Nanobody design against a Pleosporales CENP-V/GFA domain protein

The starting design was a nanobody that met its target, a CENP-V/GFA domain-containing protein from Pleosporales, mainly through CDR2 and CDR3. All structures and binding effects here came from computer prediction, not experiment.

Target: MAEGRCNCGGIKVSIPALPEKTMICYCSNCRRAGSTIGSLIYLLDKSEVNIKDPNGNLKSYKDSDTKSGKPITRQFCGNCGCPIATLISDDSPIVVLKSGLFEHIPAPADKSFAEEEPSWIKILEPGEKRM

Starting nanobody, numbered sequentially rather than by an antibody scheme: EVQLVESGGGLVQAGGSLRLSCAASGSTISDYVVGWYRQAPGKQRVVVASIFFGDDIQYSNSVKGRFTISRDNAKNTVYLQMNSLKPEDTAVYYCWLLATMNRRYWGQGTQVTVSS

Co-folded model of the target and the binder:
Amino acid sequence: MAEGRCNCGGIKVSIPALPEKTMICYCSNCRRAGSTIGSLIYLLDKSEVNIKDPNGNLKSYKDSDTKSGKPITRQFCGNCGCPIATLISDDSPIVVLKSGLFEHIPAPADKSFAEEEPSWIKILEPGEKRM
Amino acid sequence: EVQLVESGGGLVQAGGSLRLSCAASGSTISDYVVGWYRQAPGKQRVVVASIFFGDDIQYSNSVKGRFTISRDNAKNTVYLQMNSLKPEDTAVYYCWLLATMNRRYWGQGTQVTVSS
């Protein structure tokens, strides 16, 4: 059982186990949503993600900027602004969960929009040392 | 269990075209990240094209304008249309799917050989 939270603690998320790897997305929307170089994410079955929101802080933004024209839903904490999750569609079994909610963040093994990766960063391979 | 089976590879002259297919079973491709990687002899496997959430399609710079990725959700199949082929496109092409828990699945690969 792994538990994460938003910055203010008003939203808590639990999953049965932490994935061994993340994926990093470098698209501009991921950069803006977290105000950083991208977003480190988990792909999870909706049925396995438990979100506790006793104060009603969880808010949604329907994002129509998609190639299919179908909106995706970006969830965030309305009190502290932390991104929580992205919902692909109502009938998809998948939720995209933000790894930064958890204390331990495994290295990404997969990249989305890799050509948008800043030239000044490098994700080290296992066993590779900083010089 | 997720299985991916590629087909459509072969030998083609430079400037020619091929269409690769990847039939998936054990998972519904419409909900996952799917795509194509290739591995040239003696080189690392590299991304060619991917379909991400919201049907966000991405290509490596080396194939933009020449290759088109698509999928047919009713057939649970991913395609790669390869036009204007060059000798440097010679590689084993792998279908790829990223599933829950960030688990990566690969097909067996299909050989594409582009002769000059």

In CDR3, Met101 and Asn102 hydrogen-bonded to the backbone of the target strand carrying Leu43, while Leu98 rested against target Met23, Leu43 and Asp110. In CDR2, Phe53 covered target Leu43, Ile88 and Val96, and Gln58 hydrogen-bonded to target Ser112 and Phe113. CDR1 lay against target Pro93 and Ile94, and framework Asn61 reached target Glu115.

1. D31L+F53P+Q58E ranked worse than the starting design. Leu31 added a backbone hydrogen bond to target Ser92, but Pro53 gave up target Leu43 and Val96, and Glu58 lost the bond to target Ser112. The pose shifted and binder Phe52 left target Met23, so lost hydrophobic contact may have contributed.

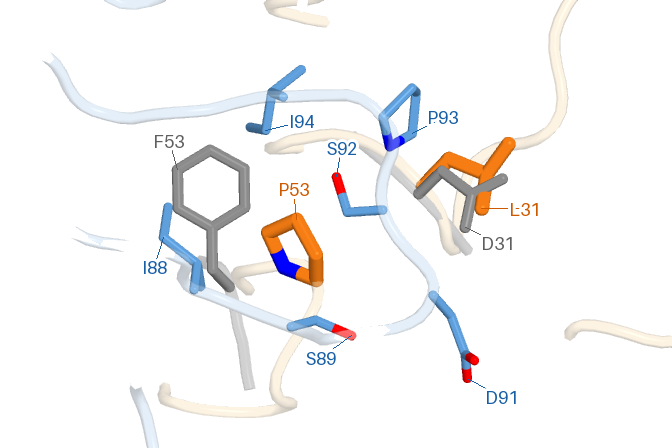
F53P and D31L near target Ile88, Ser92 and Pro93, with the old binder laid onto the new pose (old side chains gray, new orange, target blue). The close-ups each come from a single predicted structure, whose polar contacts are dashed; a bond that most other predictions lack is treated as absent in the text.

2. Y32K+F52Y+G54A left predicted binding essentially unchanged. Lys32 lay against target Leu43 instead of Ile94, Tyr52 added a hydrogen bond to the target's Lys111 backbone, and Ala54 bonded to target Ser68 instead of Lys67. Binder Leu98 lost target Leu43, and the exchanges apparently balanced.

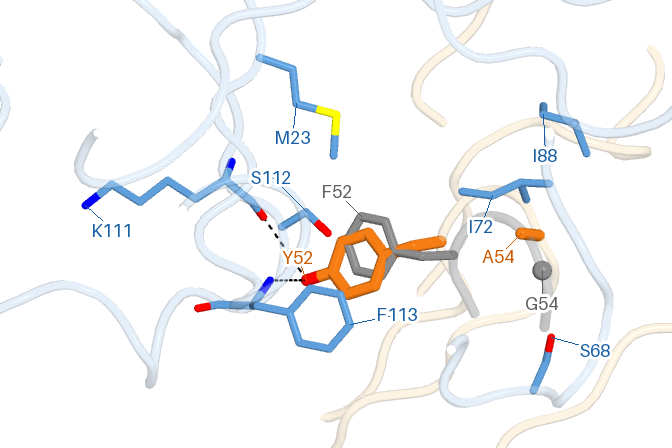
F52Y and G54A with target Met23, Ser68, Lys111 and Ser112.

3. D56A+Y59Q ranked about level with the starting design. Ala56 touched target Phe113 as aspartate had, and position 59 only grazed target Glu115 either way. Neither original side chain seemed essential in this pose.

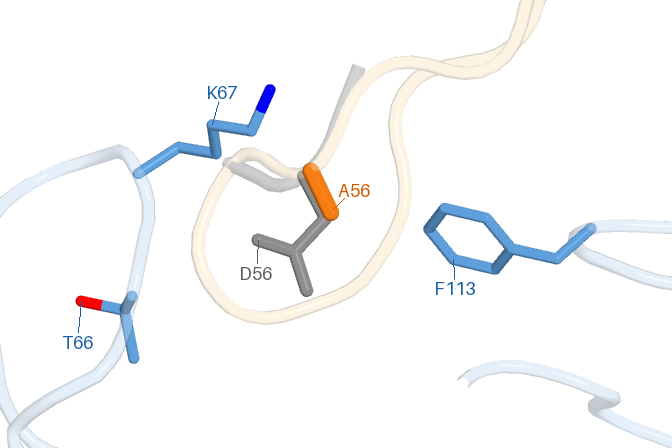
D56A beside target Thr66, Lys67 and Phe113.

4. Q58H+A99V+R103K was predicted to weaken binding. His58 lost glutamine's hydrogen bonds to target Ser112 and Phe113, while Val99 and Lys103 in CDR3 hardly reached the target. The loss at 58 was the likeliest cause, though binder Asn61 and Asn102 also shed hydrogen bonds.

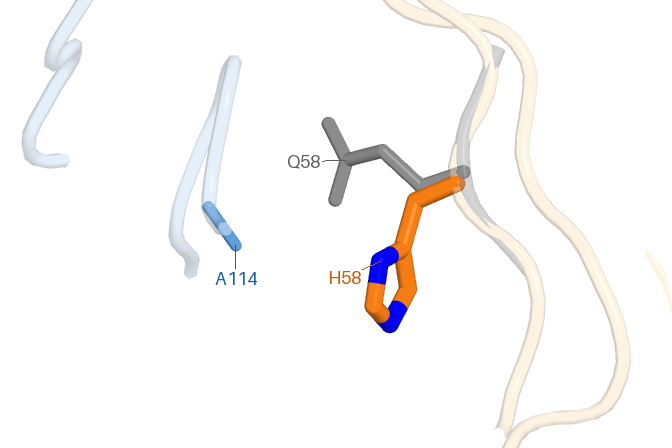
Q58H near target Ala114, with the old binder laid onto the new pose.

5. F53I+N102L scored far below the starting design. Ile53 kept target Leu43 and Ile88, but Leu102 abandoned the backbone of target Lys21, Ile41 and Leu43 to lie against Pro19 and Leu44, and the pose moved. Asparagine's amide can both donate and accept hydrogen bonds, which leucine's side chain cannot, and that probably mattered.

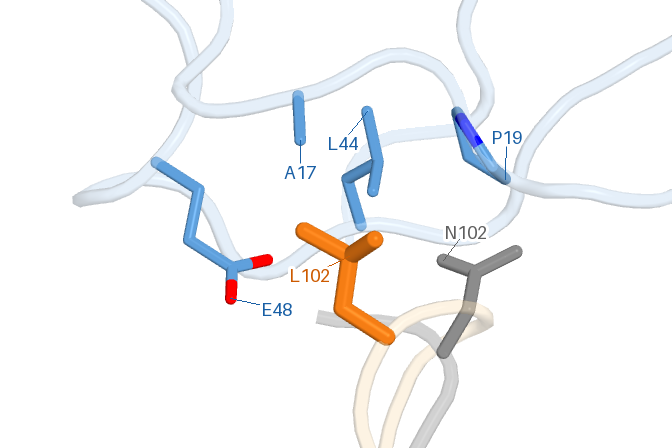
N102L near target Pro19 and Leu44, with the old binder laid onto the new pose.

6. With L98M+N102K, predicted binding was reduced. Met98 kept target Met23 and Leu43 but lost Asp110, and Lys102 found no stable partner. A long, charged side chain seemed a poor substitute for the compact amide.

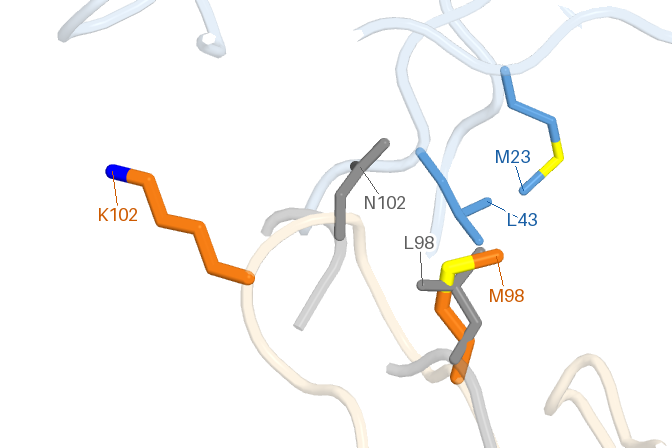
N102K and L98M with target Met23 and Leu43, the old binder laid onto the new pose.

7. F53N+L98F+R104Y ranked far worse. The variant could not be placed reliably on the target, so no new contacts could explain the result. It put a polar residue where Phe53 had covered hydrophobic surface and removed Arg104's salt bridge to target Asp110, but no single mutation could be blamed.

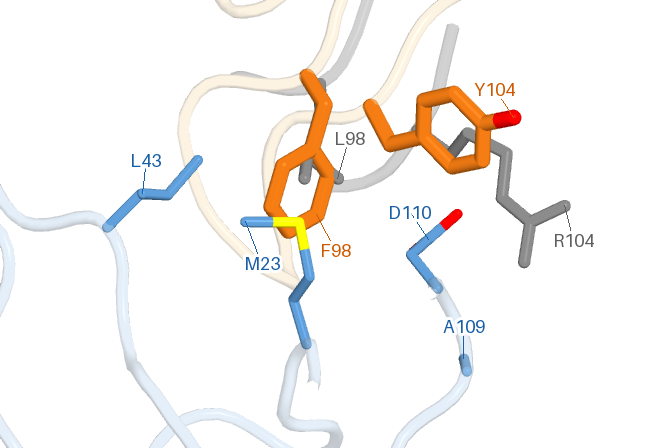
L98F and R104Y near target Met23, Leu43 and Asp110, with the variant laid onto the earlier design's pose.

8. G54R+Q58R+N102V was expected to hurt binding. Arg54 brought positive charge close to target Arg74, Arg58 bonded to the target's Lys111 backbone instead of Ser112 and Phe113, and Val102 made no lasting contact. The pose shifted, and both repulsion and lost hydrogen bonds were plausible causes.

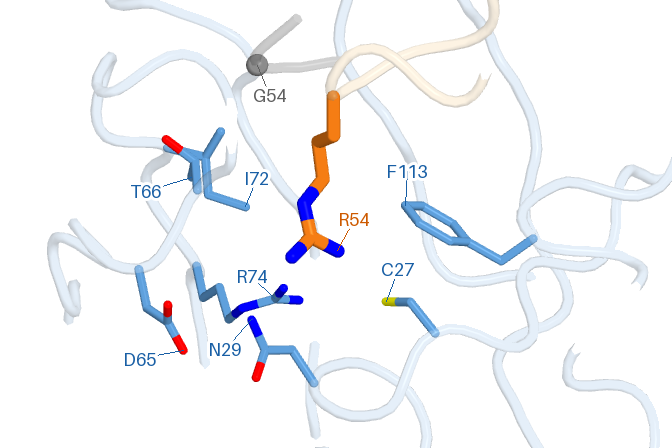
G54R near target Thr66, Ile72 and Arg74.

9. V33I+F53P+Q58E ranked better and became the current lead. Ile33 reached target Met23, which valine had not, Pro53 sat against target Ile88, and Glu58 kept the backbone bond to target Phe113. Binder Asp56 now hydrogen-bonded to target Lys67 and Ser68. Variant 1 had carried the same CDR2 mutations with D31L instead of V33I. Binder Phe52 left target Met23 in both, so Ile33 may have helped by covering it.

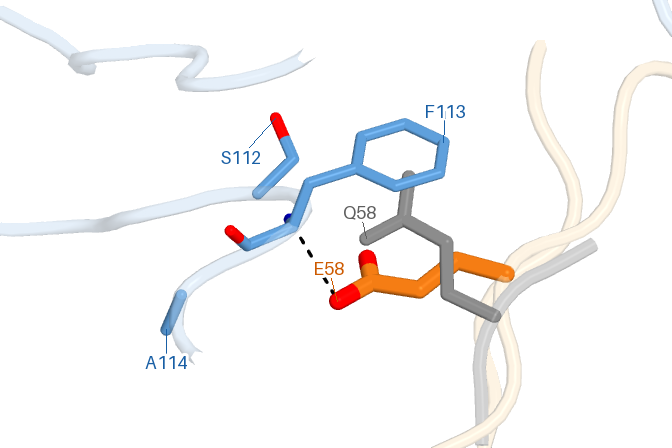
Q58E beside target Ser112, Phe113 and Ala114.

10. D56L+E58R scored far below the current lead. The prediction settled on no dependable binding position. Both acidic residues had been hydrogen-bonding, Asp56 to the target's Lys67–Ser68 loop and Glu58 to its Phe113 backbone, and replacing them together may have unmoored CDR2.

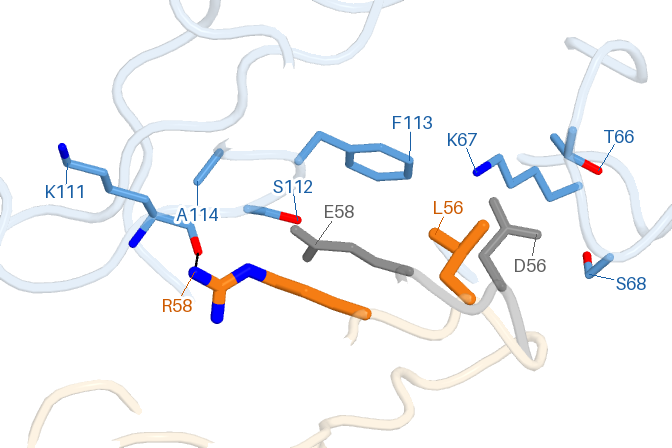
E58R and D56L with target Lys67, Ser68, Ser112 and Phe113.

11. F52Y+P53V+N102Y was predicted to weaken binding greatly. Tyr52 bonded to the target's Lys111 backbone and Val53 stayed on target Ile88. Tyr102 spread over target Pro16, Ala17, Pro19, Leu44 and Glu48, forfeiting asparagine's hydrogen bonds, while binder Asp56 also lost its bonds. The new surface contact apparently could not replace them.

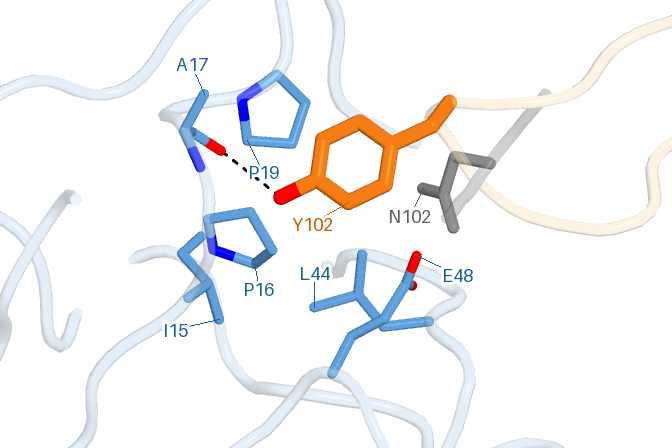
N102Y near target Ala17, Pro19 and Leu44, with the old binder laid onto the new pose.

12. Y32L+I33F ranked about the same, and was not carried forward. Leu32 added target Leu43 to its Ile94 contact, and Phe33 extended from target Met23 to Ile41 and Leu43. The contacts did not explain why broader hydrophobic coverage brought no gain.

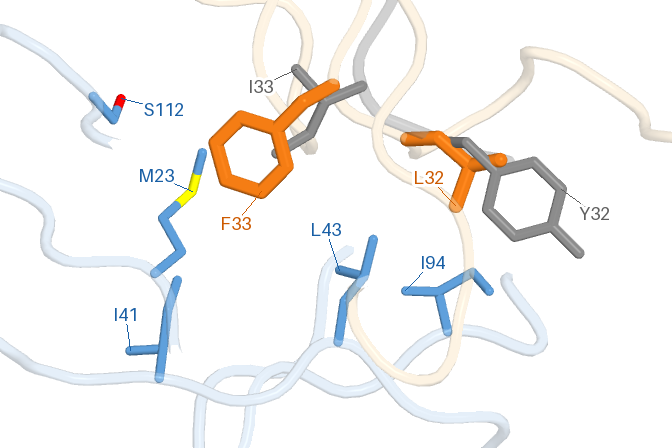
I33F and Y32L with target Met23, Ile41, Leu43 and Ile94.

13. D56L+M101N+R104Y ranked far worse. Leu56 could not hydrogen-bond as aspartate had to target Lys67 and Ser68. Asn101 kept the backbone pairing with target Leu43 but lost Ala17 and Pro19, and Tyr104 replaced the salt bridge to target Asp110 with a hydrogen bond. The pose shifted, and with variant 10 this suggested that Asp56 had become important.

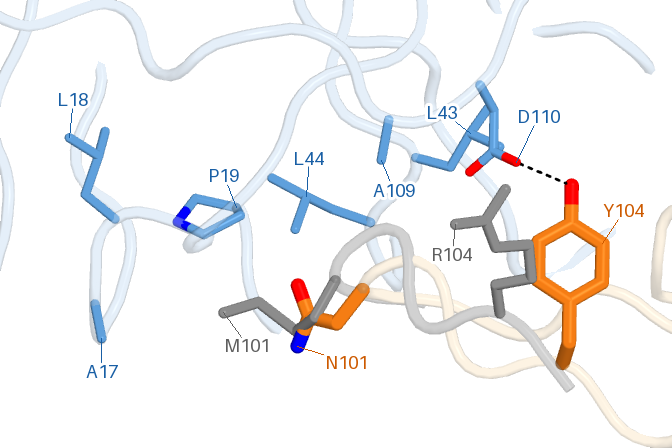
M101N and R104Y near target Pro19, Leu43 and Asp110.

14. With D31F+G54N+R104S, predicted binding improved, and the variant became the current lead. Phe31 lay along target Asp91, Ser92 and Pro93, with a backbone bond to Ser92. Asn54 kept glycine's bond to target Ser68, added one to the Lys70 backbone and touched Ile72 and Ile88. Ser104 gave up the salt bridge to target Asp110 but also removed a positive charge near target Lys21. Any of these changes could have contributed.

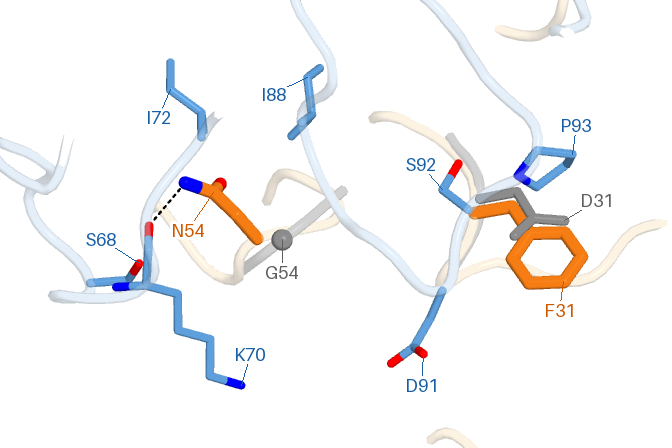
G54N and D31F with target Ser68, Lys70, Ile88 and Pro93.

15. F52Y+L98F scored above the current lead and replaced it. Tyr52 stayed against target Phe113 and gained a hydrogen bond to Ser112, as a hydroxyl allows. The larger Phe98 spanned target Met23, Leu43 and Asp110, and binder Trp96 also met target Met23. Both mutations had appeared in unsuccessful variants, so their value probably depended on the accompanying residues.

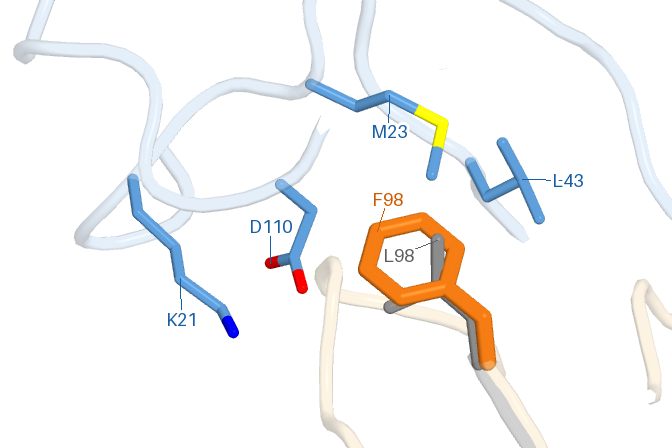
L98F with target Lys21, Met23, Leu43 and Asp110.

16. I33W+D56N was expected to hurt binding badly. Trp33 kept target Met23 but exchanged Leu43 for Ser112, and binder Trp96 lost target Met23. Asn56 retained the backbone bonds to target Lys67 and Ser68 but lost the bond to the serine side chain. The indole's bulk, the missing negative charge or both may have been responsible.

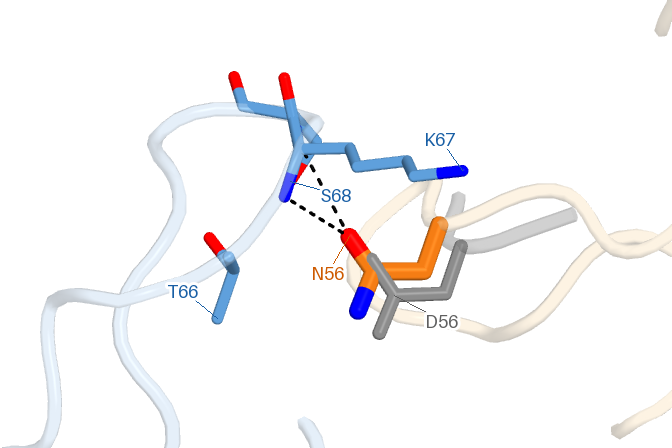
D56N beside target Thr66, Lys67 and Ser68.

Variant 15 was the best design, ranking far better than the start with a confidently predicted interface. It carried D31F+V33I+F52Y+F53P+G54N+Q58E+L98F+R104S.

Final nanobody: EVQLVESGGGLVQAGGSLRLSCAASGSTISFYIVGWYRQAPGKQRVVVASIYPNDDIEYSNSVKGRFTISRDNAKNTVYLQMNSLKPEDTAVYYCWLFATMNRSYWGQGTQVTVSS

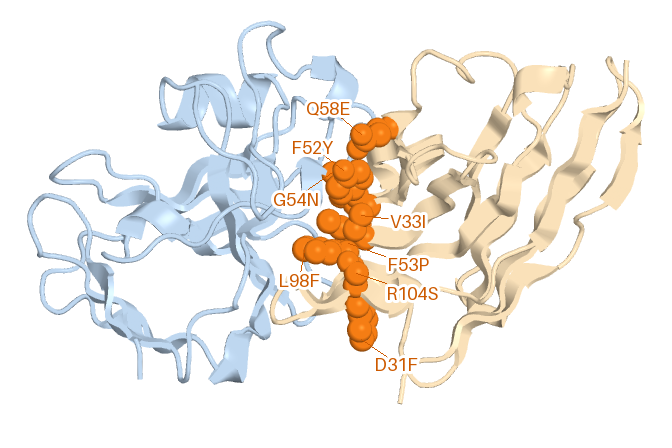
The final complex, with the target pale blue, the binder pale orange and side chains that differ from the start as orange spheres.

The predictions favored a hydrophobic center surrounded by hydrogen bonds, many to the target's backbone, though mutations were always tested in groups. Binder Ile33, Trp96 and Phe98 covered target Met23 and its surroundings, while Phe31 and Pro53 met the target's Ile88–Pro93 loop. Met101 and Asn102 held the target's Leu43 strand, and every variant replacing Asn102 ranked worse.

In CDR2, the predictions favored hydrogen-bonding side chains: Asn54 and Asp56 at the target's Lys67–Lys70 loop, and Tyr52 and Glu58 at its Ser112 and Phe113. Position 56 tolerated alanine in the starting design, but every later variant lacking that aspartate fared far worse. Serine was accepted at 104 despite the lost salt bridge. The predictions counseled against arginine at 54, histidine or arginine at 58, tyrosine at 104, possibly tryptophan at 33, and above all against replacing Asn102.